# Shaping an antibody against a Cro/CI family regulator

Our target was a Cro/CI family transcriptional regulator from Pseudomonadota, or possibly one domain of it. The site was a largely helical surface, where small and nonpolar side chains lay among charged ones.

The target sequence: MNEAINSAATAAGGQSALARLLGIKPPTVNQWVKGTRAVPARFCPDIEAATGVPCEELRPDVNWAVLRGGRGVGHD

The starting binder, an antibody Fv: VH: QVQLQESGPGLVKPSQTLSLTCSFSGFSVSSLYTVEGWIRQPSGKGLEWLAYIQYVDQTVYNPSLKSRLTISKDTSKNQVSLKITSVTAADTAVYFCARGRGNTAHYWGQGTLVTVSS VL: DIQMTQSTSSLSASVGDRVTITCRASQRIKKHLAWYQQKPGKAVKLLIYYASKLQSGVPSRFSGSGSGTDYTLTISSLQQEDFATYFCQQNYNQETTFGQGTKLEIK

In silico complex, binder last:
């Protein structure tokens, strides 16, 4: 089980709620929680924004330094 | 540098609508990656989270107050506003705006005192 | 809702002391806990988020720990400017709540 994404889903109001916030289907979130698929890096900033769970907890293998220096970079 | 500034009426009579505005600088509220919201603190008491606007502009309200609250965002003015209808003396508090990730308030305004009195 | 309890409402310490402030949740909150510092007339400052992550610009003498229902804020060497009230906050769900605060008085 992926504890970081599981707790992110709880903070969002459940797996279905997190899926709605991300514009994806609940089975995809369930795969992340079960650990059968990794959380895609592109979703981590959105998940953090919605839930407060840091990107570093969701994907510790990814270098998030660019995000921390340019929070919200590239979005109009 | 992120800065937040509350603006409010100071004094409001019971049964009226309290309107508050938070002006942001250093960030645009048009960004959907942060959460903006309102917290209040009655004199000598704890903090109470009132409402926030999440990613994708979805609003979340404190259930005990939900029927009286409206939060909104004005991207052209870089502002977030809160309305509280039908106020009573129990609504007397310092009101803070805040910005952050999830419901964690990374940046706070200085607060503005609102007194509800006849 | 999830109630947050700070069992100590006030404590006194001297500059240089190690200080620990505790916070207990009415249910498990899986590290969805933040610590804030409040001084009269000043904007509230975030110190710690996700139980143990230090907010940017916060001195390293501040640290957070805990899991489940029990969480702590530690100041390893108290400074004069640390006189303040400290609040915990859970954001485990969308109905976020705060503890009632612990006032730290400097001798």

Every structure and binding effect here came from prediction, so take them as plausible estimates rather than measurements.

I will mark the binder's heavy and light chains with H: and L:, leave target residues unprefixed, and number each chain sequentially. At the outset, H:Y33 rested on D46 and H:Y55 on L21. L:K30 and L:H32 met S7, L:Y50 covered V53, P54 and E57, and L:Y92 and L:Q94 lay along T10 to A12. Each step changed the best design so far, the incumbent.

## The light chain around S7 and G13

In step 1, H:R99E + L:H32F + L:Y49H was predicted to weaken binding greatly. L:H32, in CDR-L1, had packed and hydrogen-bonded against S7, while the other two positions had no stable contact. The variant could not be placed reliably. Phenylalanine cannot make that hydrogen bond, but any of the three changes could have been responsible.

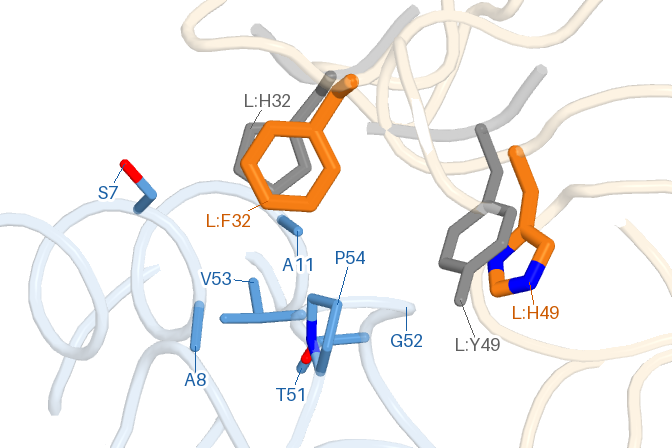
L:H32F + L:Y49H near S7, A11 and T51 to P54, with old side chains gray, new ones orange and target residues blue. Dashes in these pictures mark polar contacts in a single prediction; only those that persist from model to model count as bonds in the text.

Given L:K30S in step 2, the variant was expected to surpass the incumbent in binding, and it took over. This CDR-L1 lysine had leaned on S7, which serine only grazed. Less contact was thus preferred, perhaps because a long, charged side chain cost more here than its packing returned.

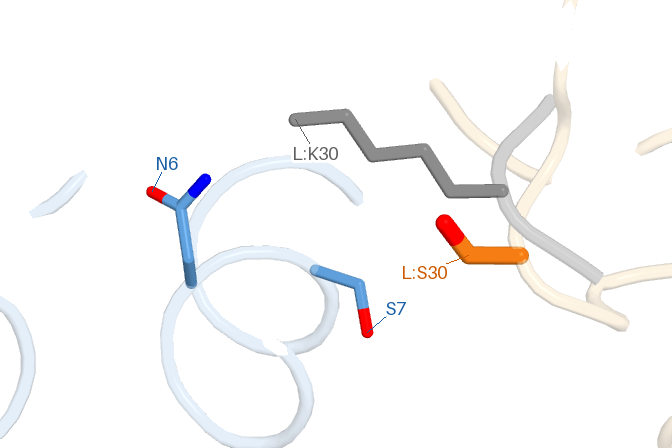
L:K30S beside the target's N6 and S7.

Introduced in step 3, L:S30H was a neutral change for predicted binding, so serine stayed. Histidine restored the packing against S7 to no advantage. That suggested the earlier gain had come from removing lysine more than from anything special about serine.

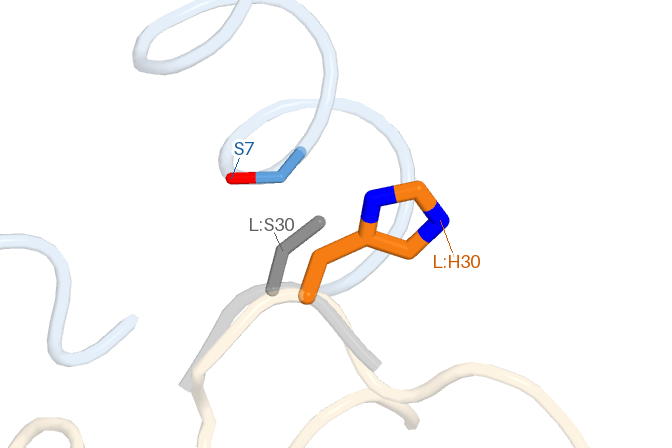
L:S30H beside the target's S7.

Once L:Q94F was made in step 4, the modelled binder gripped more loosely than the incumbent. The CDR-L3 glutamine had rested on G13, whereas phenylalanine found no lasting partner. The binder shifted, H:Y33 lost its packing on L21 and A50, and L:H32 lost its packing on S7. H:R101 gained a salt bridge to E48 but also approached the positive R68. The ring apparently suited this spot poorly, with effects across the interface.

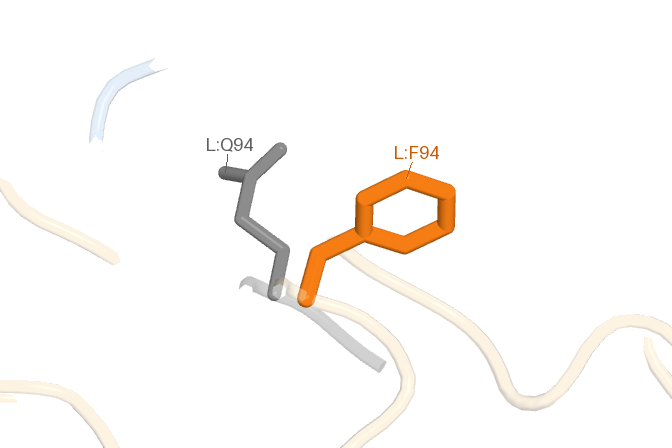
L:Q94F, with the old binder laid onto the new pose and no target residue near enough to draw.

## R20 and the stretch from T51 to E57

In step 5, H:Q58T + L:H32Q strengthened predicted binding, and both changes were carried forward. In CDR-H2, threonine turned a glancing contact with R20 into a hydrogen bond. L:Q32 gave up histidine's hold on S7 for light touches on S7, A11 and T51 to V53. Meanwhile H:R101 formed a salt bridge with E48, again near R68. Neither change was tested alone, so the credit belonged to the pair.

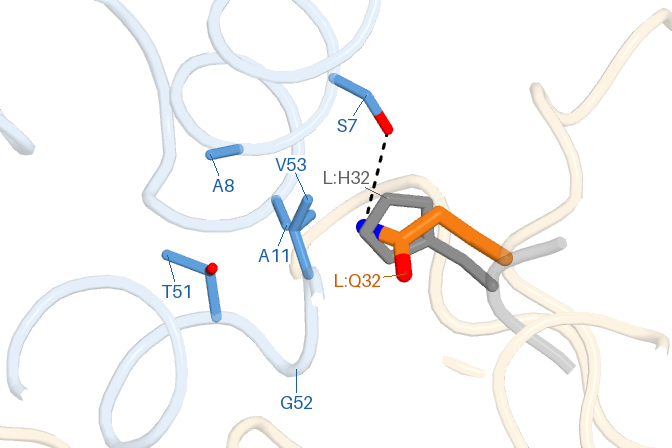
L:H32Q among S7, A11 and T51 to V53.

Given L:Y50I in step 6, the variant was expected to fall far short of the incumbent in binding. This CDR-L2 tyrosine had lain across V53, P54 and E57, and without it no dependable arrangement emerged. Aromatic rings often stack well on proline, and a shorter, branched side chain probably could not supply that flat face.

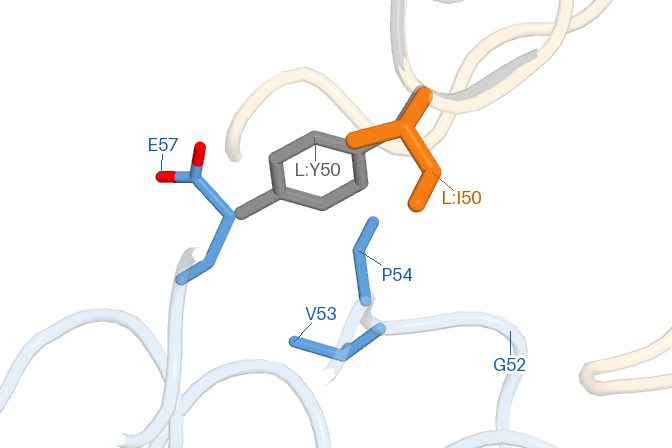
L:Y50I near V53, P54 and E57, with the variant laid onto the earlier design's pose.

## The heavy-chain loops and their neighbours

Introduced in step 7, H:F27Y was neutral for computed binding and was not kept. Neither ring at this CDR-H1 position held a steady contact with the target, so the added hydroxyl seemed to have little to do.

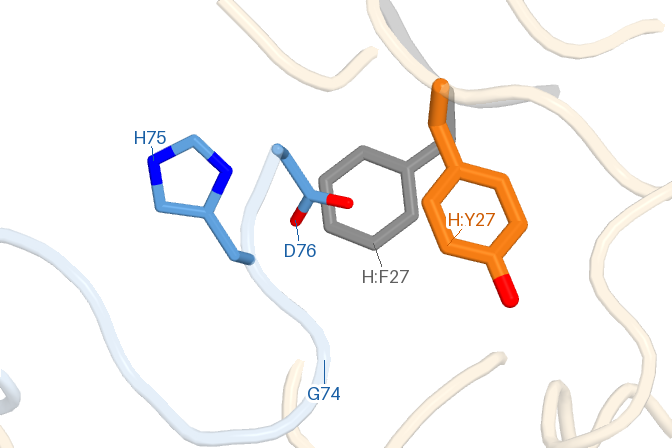
H:F27Y with the target's G74, H75 and D76.

Once H:T59K + L:E95Q was made in step 8, the binder was predicted to hold on more loosely than the incumbent. These positions, in CDR-H2 and CDR-L3, had no persistent target contact before or after. Yet H:G102 lost a backbone hydrogen bond with A49, and L:K53 lost a salt bridge with E57. Both changes made the binder more positive, but the contacts did not explain these indirect losses.

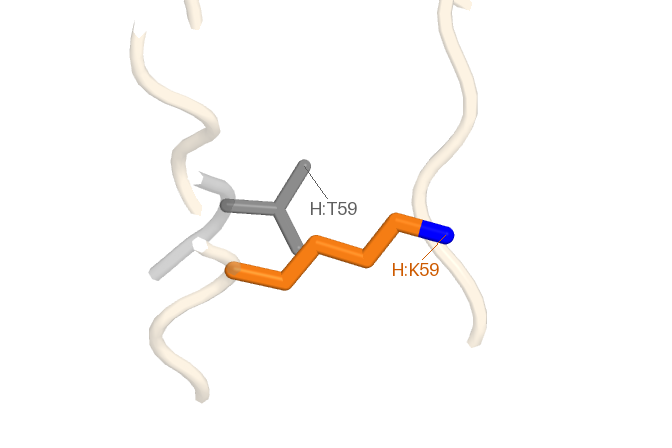
H:T59K, with no target residue close enough to draw.

In step 9, H:T58K + L:N91Y left predicted binding about unchanged, and the incumbent stayed. Lysine lost threonine's hydrogen bond to R20, while the CDR-L3 tyrosine merely brushed T51 and G52 in addition to A11. H:R101 let go of E48. In return, H:V56 packed against R20 and bonded to it through its own backbone, and H:Y55 hydrogen-bonded to the backbone of L21. Gains and losses plausibly cancelled.

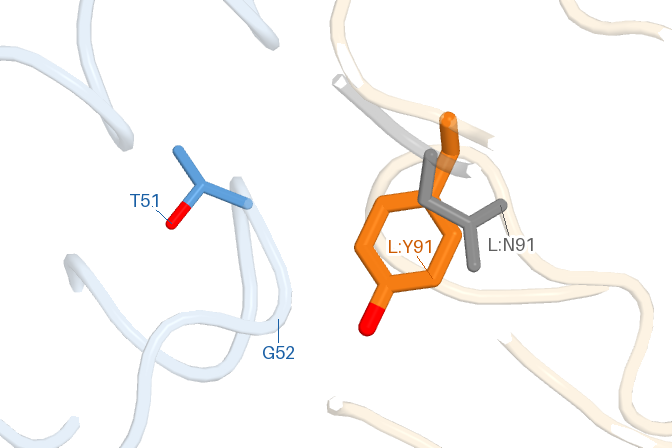
L:N91Y beside T51 and G52.

## The acidic residues E48 and E57, and the L21 patch

Given H:R101E + L:T96S in step 10, expected binding fell far below the incumbent's. H:R101, in CDR-H3, had packed on E48 and A49 and paired with the charge of E48, while L:T96 had no regular contact. No trustworthy complex was found. Placing an acid where E48 had met a base was the likely trouble, although that change was not isolated.

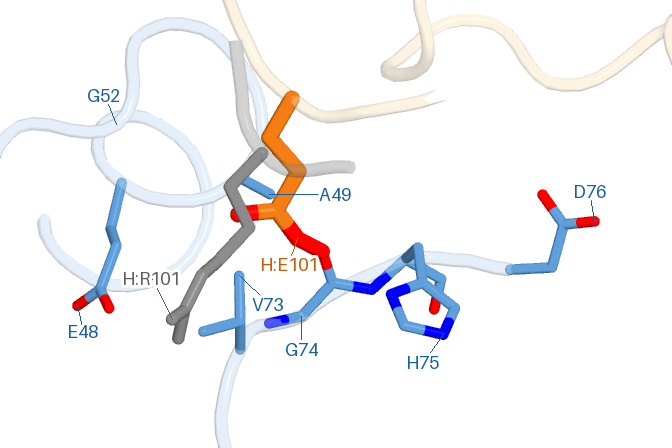
H:R101E with E48, A49, G52 and the target's V73 to D76.

Introduced in step 11, L:Y50R was a large setback for predicted binding. On paper it looked attractive, since arginine still lay against V53 and P54 and made a salt bridge with E57. But L:K53 lost its own bridge to E57, so the target had simply swapped partners. Together with the isoleucine result, this suggested that neither charge nor hydrophobicity alone could replace tyrosine.

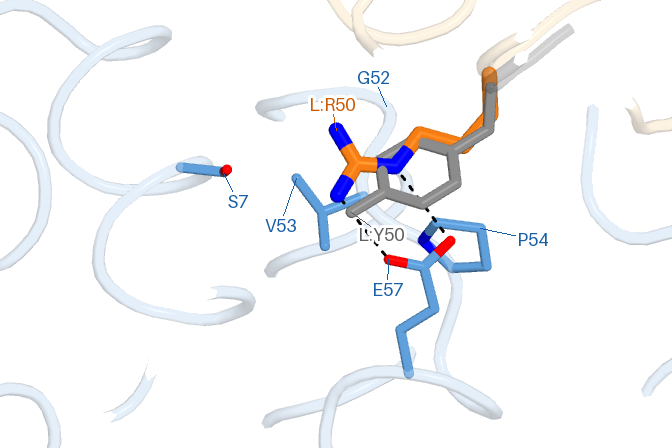
L:Y50R beside V53, P54 and E57.

Once H:Y55M + H:T58S + L:S56G was made in step 12, the modelled grip was about as tight as that of the incumbent, which remained. H:Y55 had packed on L21 and A50, and H:T58 had bonded to R20, yet their replacements only skimmed L21. Position L:56, in CDR-L2, stayed out of steady contact, and L:Y49 settled onto P54. Either those CDR-H2 contacts were dispensable or the new packing made up for them.

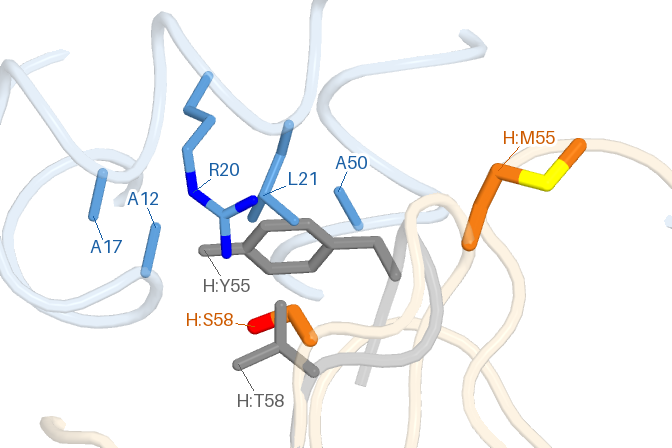
H:Y55M + H:T58S near R20, L21 and A50.

In step 13, H:Y55S + L:Y49R + L:S56E strengthened computed binding and gave us a new incumbent. Serine kept only a faint touch on L21, and L:E56 found no stable partner. At framework position L:49, a tyrosine that had hardly reached P54 became an arginine salt-bridged to E48. H:R101 left both E48 and the neighbourhood of R68, so E48 may have gained a partner with less repulsion attached.

Elsewhere, H:N103 and L:Q32 gained hydrogen bonds to the backbones of A11 and T51 respectively, and L:K31 paired with E57. The benefit could not be divided among the three changes.

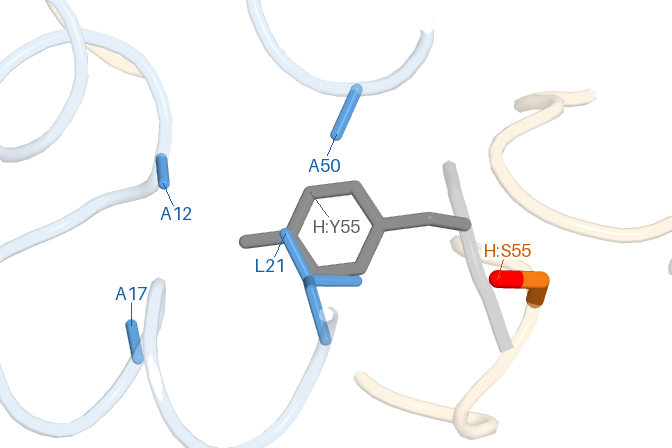
H:Y55S near A12, A17, L21 and A50.

## The surface from D46 to V53

Given H:G102I in step 14, the variant was expected to fall short of the incumbent in binding. This CDR-H3 glycine had lightly touched A49 through G52. Isoleucine packed on A12 instead, and the binder moved, losing the contact of H:V56 with L21 and the bond from L:Q32 to T51. Glycine's small size or backbone freedom probably let the loop sit close.

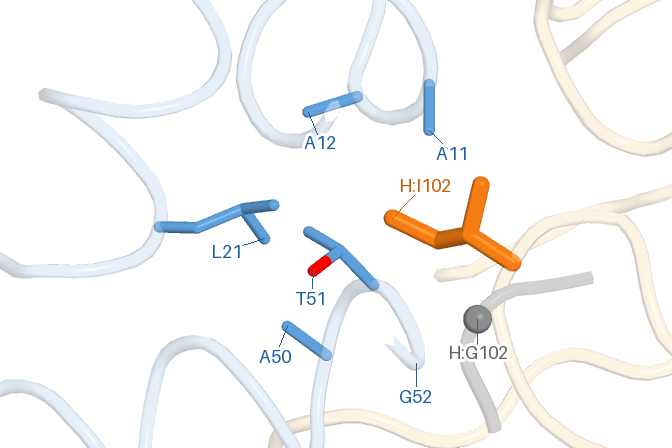
H:G102I among A11, A12, L21 and A50 to G52.

Introduced in step 15, H:Y33S + H:R101K + L:Y92V was a severe setback for modelled binding. H:Y33, in CDR-H1, had covered L22, D46, A49 and A50, while serine scarcely reached A49. L:Y92 had packed on T10 and shared a backbone hydrogen bond with A11, while valine only grazed them. H:K101 bridged to E48 and H:G102 bonded to A49, but the binder shifted, with both H:K101 and L:R49 near R68. Further contacts with L21, A11 and E57 disappeared. Losing two broad rings was a plausible cause, though neither was tested separately.

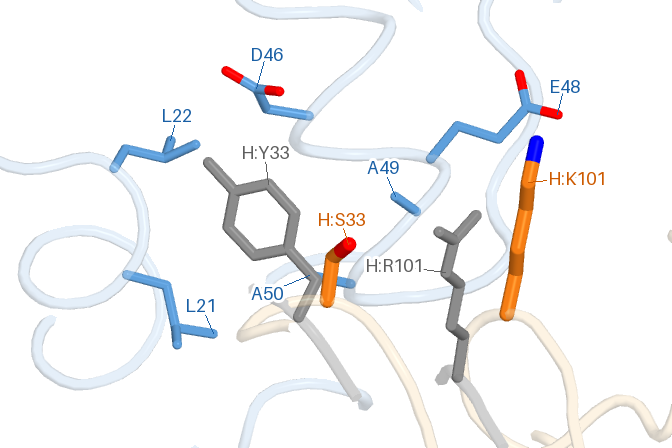
H:Y33S + H:R101K near L22, D46, E48, A49 and A50.

Once H:Y33L + L:Y50R was made in step 16, the predicted grip was far looser than the incumbent's. Both tyrosines had packed broadly, and L:Y50 had also hydrogen-bonded to E57. The variant had no convincing placement. Since L:Y50R had already done badly alone, we learned little about leucine at H:33.

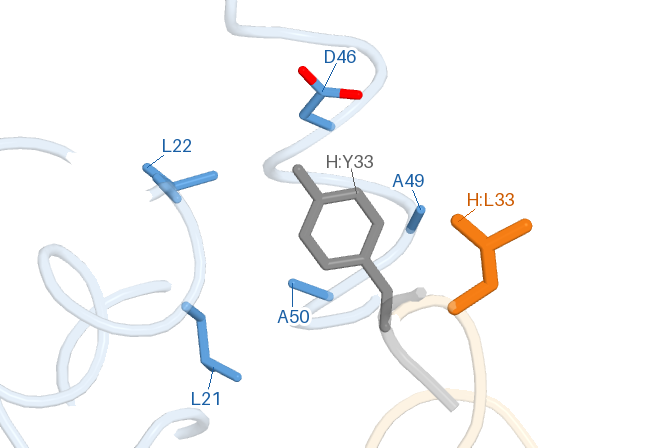
H:Y33L near L22, D46, A49 and A50, with the variant laid onto the earlier design's pose.

In step 17, H:R101G + L:Q32M weakened predicted binding. Glycine kept only a trace of arginine's packing on A49. Methionine lay against V53 but lost glutamine's hydrogen bond to the T51 backbone, and E57 lost both its salt bridge with L:K31 and its hydrogen bond with L:Y50. The added nonpolar contact apparently did not repay these losses, whichever change caused them.

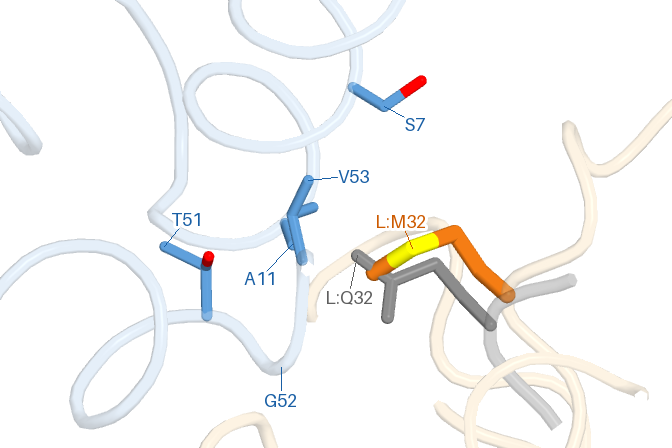
L:Q32M among S7, A11 and T51 to V53.

## The whole interface

The best design was the one from step 13, predicted to bind far better than the start. It carried H:Y55S + H:Q58T + L:K30S + L:H32Q + L:Y49R + L:S56E.

Its sequence: VH: QVQLQESGPGLVKPSQTLSLTCSFSGFSVSSLYTVEGWIRQPSGKGLEWLAYIQSVDTTVYNPSLKSRLTISKDTSKNQVSLKITSVTAADTAVYFCARGRGNTAHYWGQGTLVTVSS VL: DIQMTQSTSSLSASVGDRVTITCRASQRISKQLAWYQQKPGKAVKLLIRYASKLQEGVPSRFSGSGSGTDYTLTISSLQQEDFATYFCQQNYNQETTFGQGTKLEIK

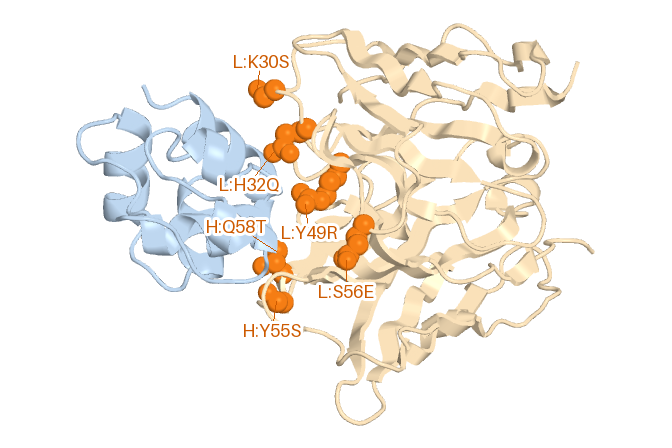
The final complex, with the target pale blue, the binder pale orange and side chains that differ from the start as orange spheres.

So what did this target want? The predictions favored tyrosines laid over its compact side chains. The clearest case was L:Y50 on V53, P54 and E57. H:Y33 on the patch around A49 and L:Y92 on T10 also appeared to carry the interface, although that evidence came from combined changes.

Around those rings, the favored design reached the target's backbone with polar side chains: L:Q32 to T51, L:Q94 to A12 and H:N103 to A11. It met the acids with bases, L:R49 at E48 and L:K31 at E57, while H:V56 packed on L21 and H:R101 on A49. Serine or histidine was preferred to lysine at L:30, and H:55 did not need a ring.

The predictions argued against isoleucine or arginine at L:50, phenylalanine at L:94 and bulk in place of H:G102. More tentatively, they disfavored an acid at H:101 and crowding positive charge near R68.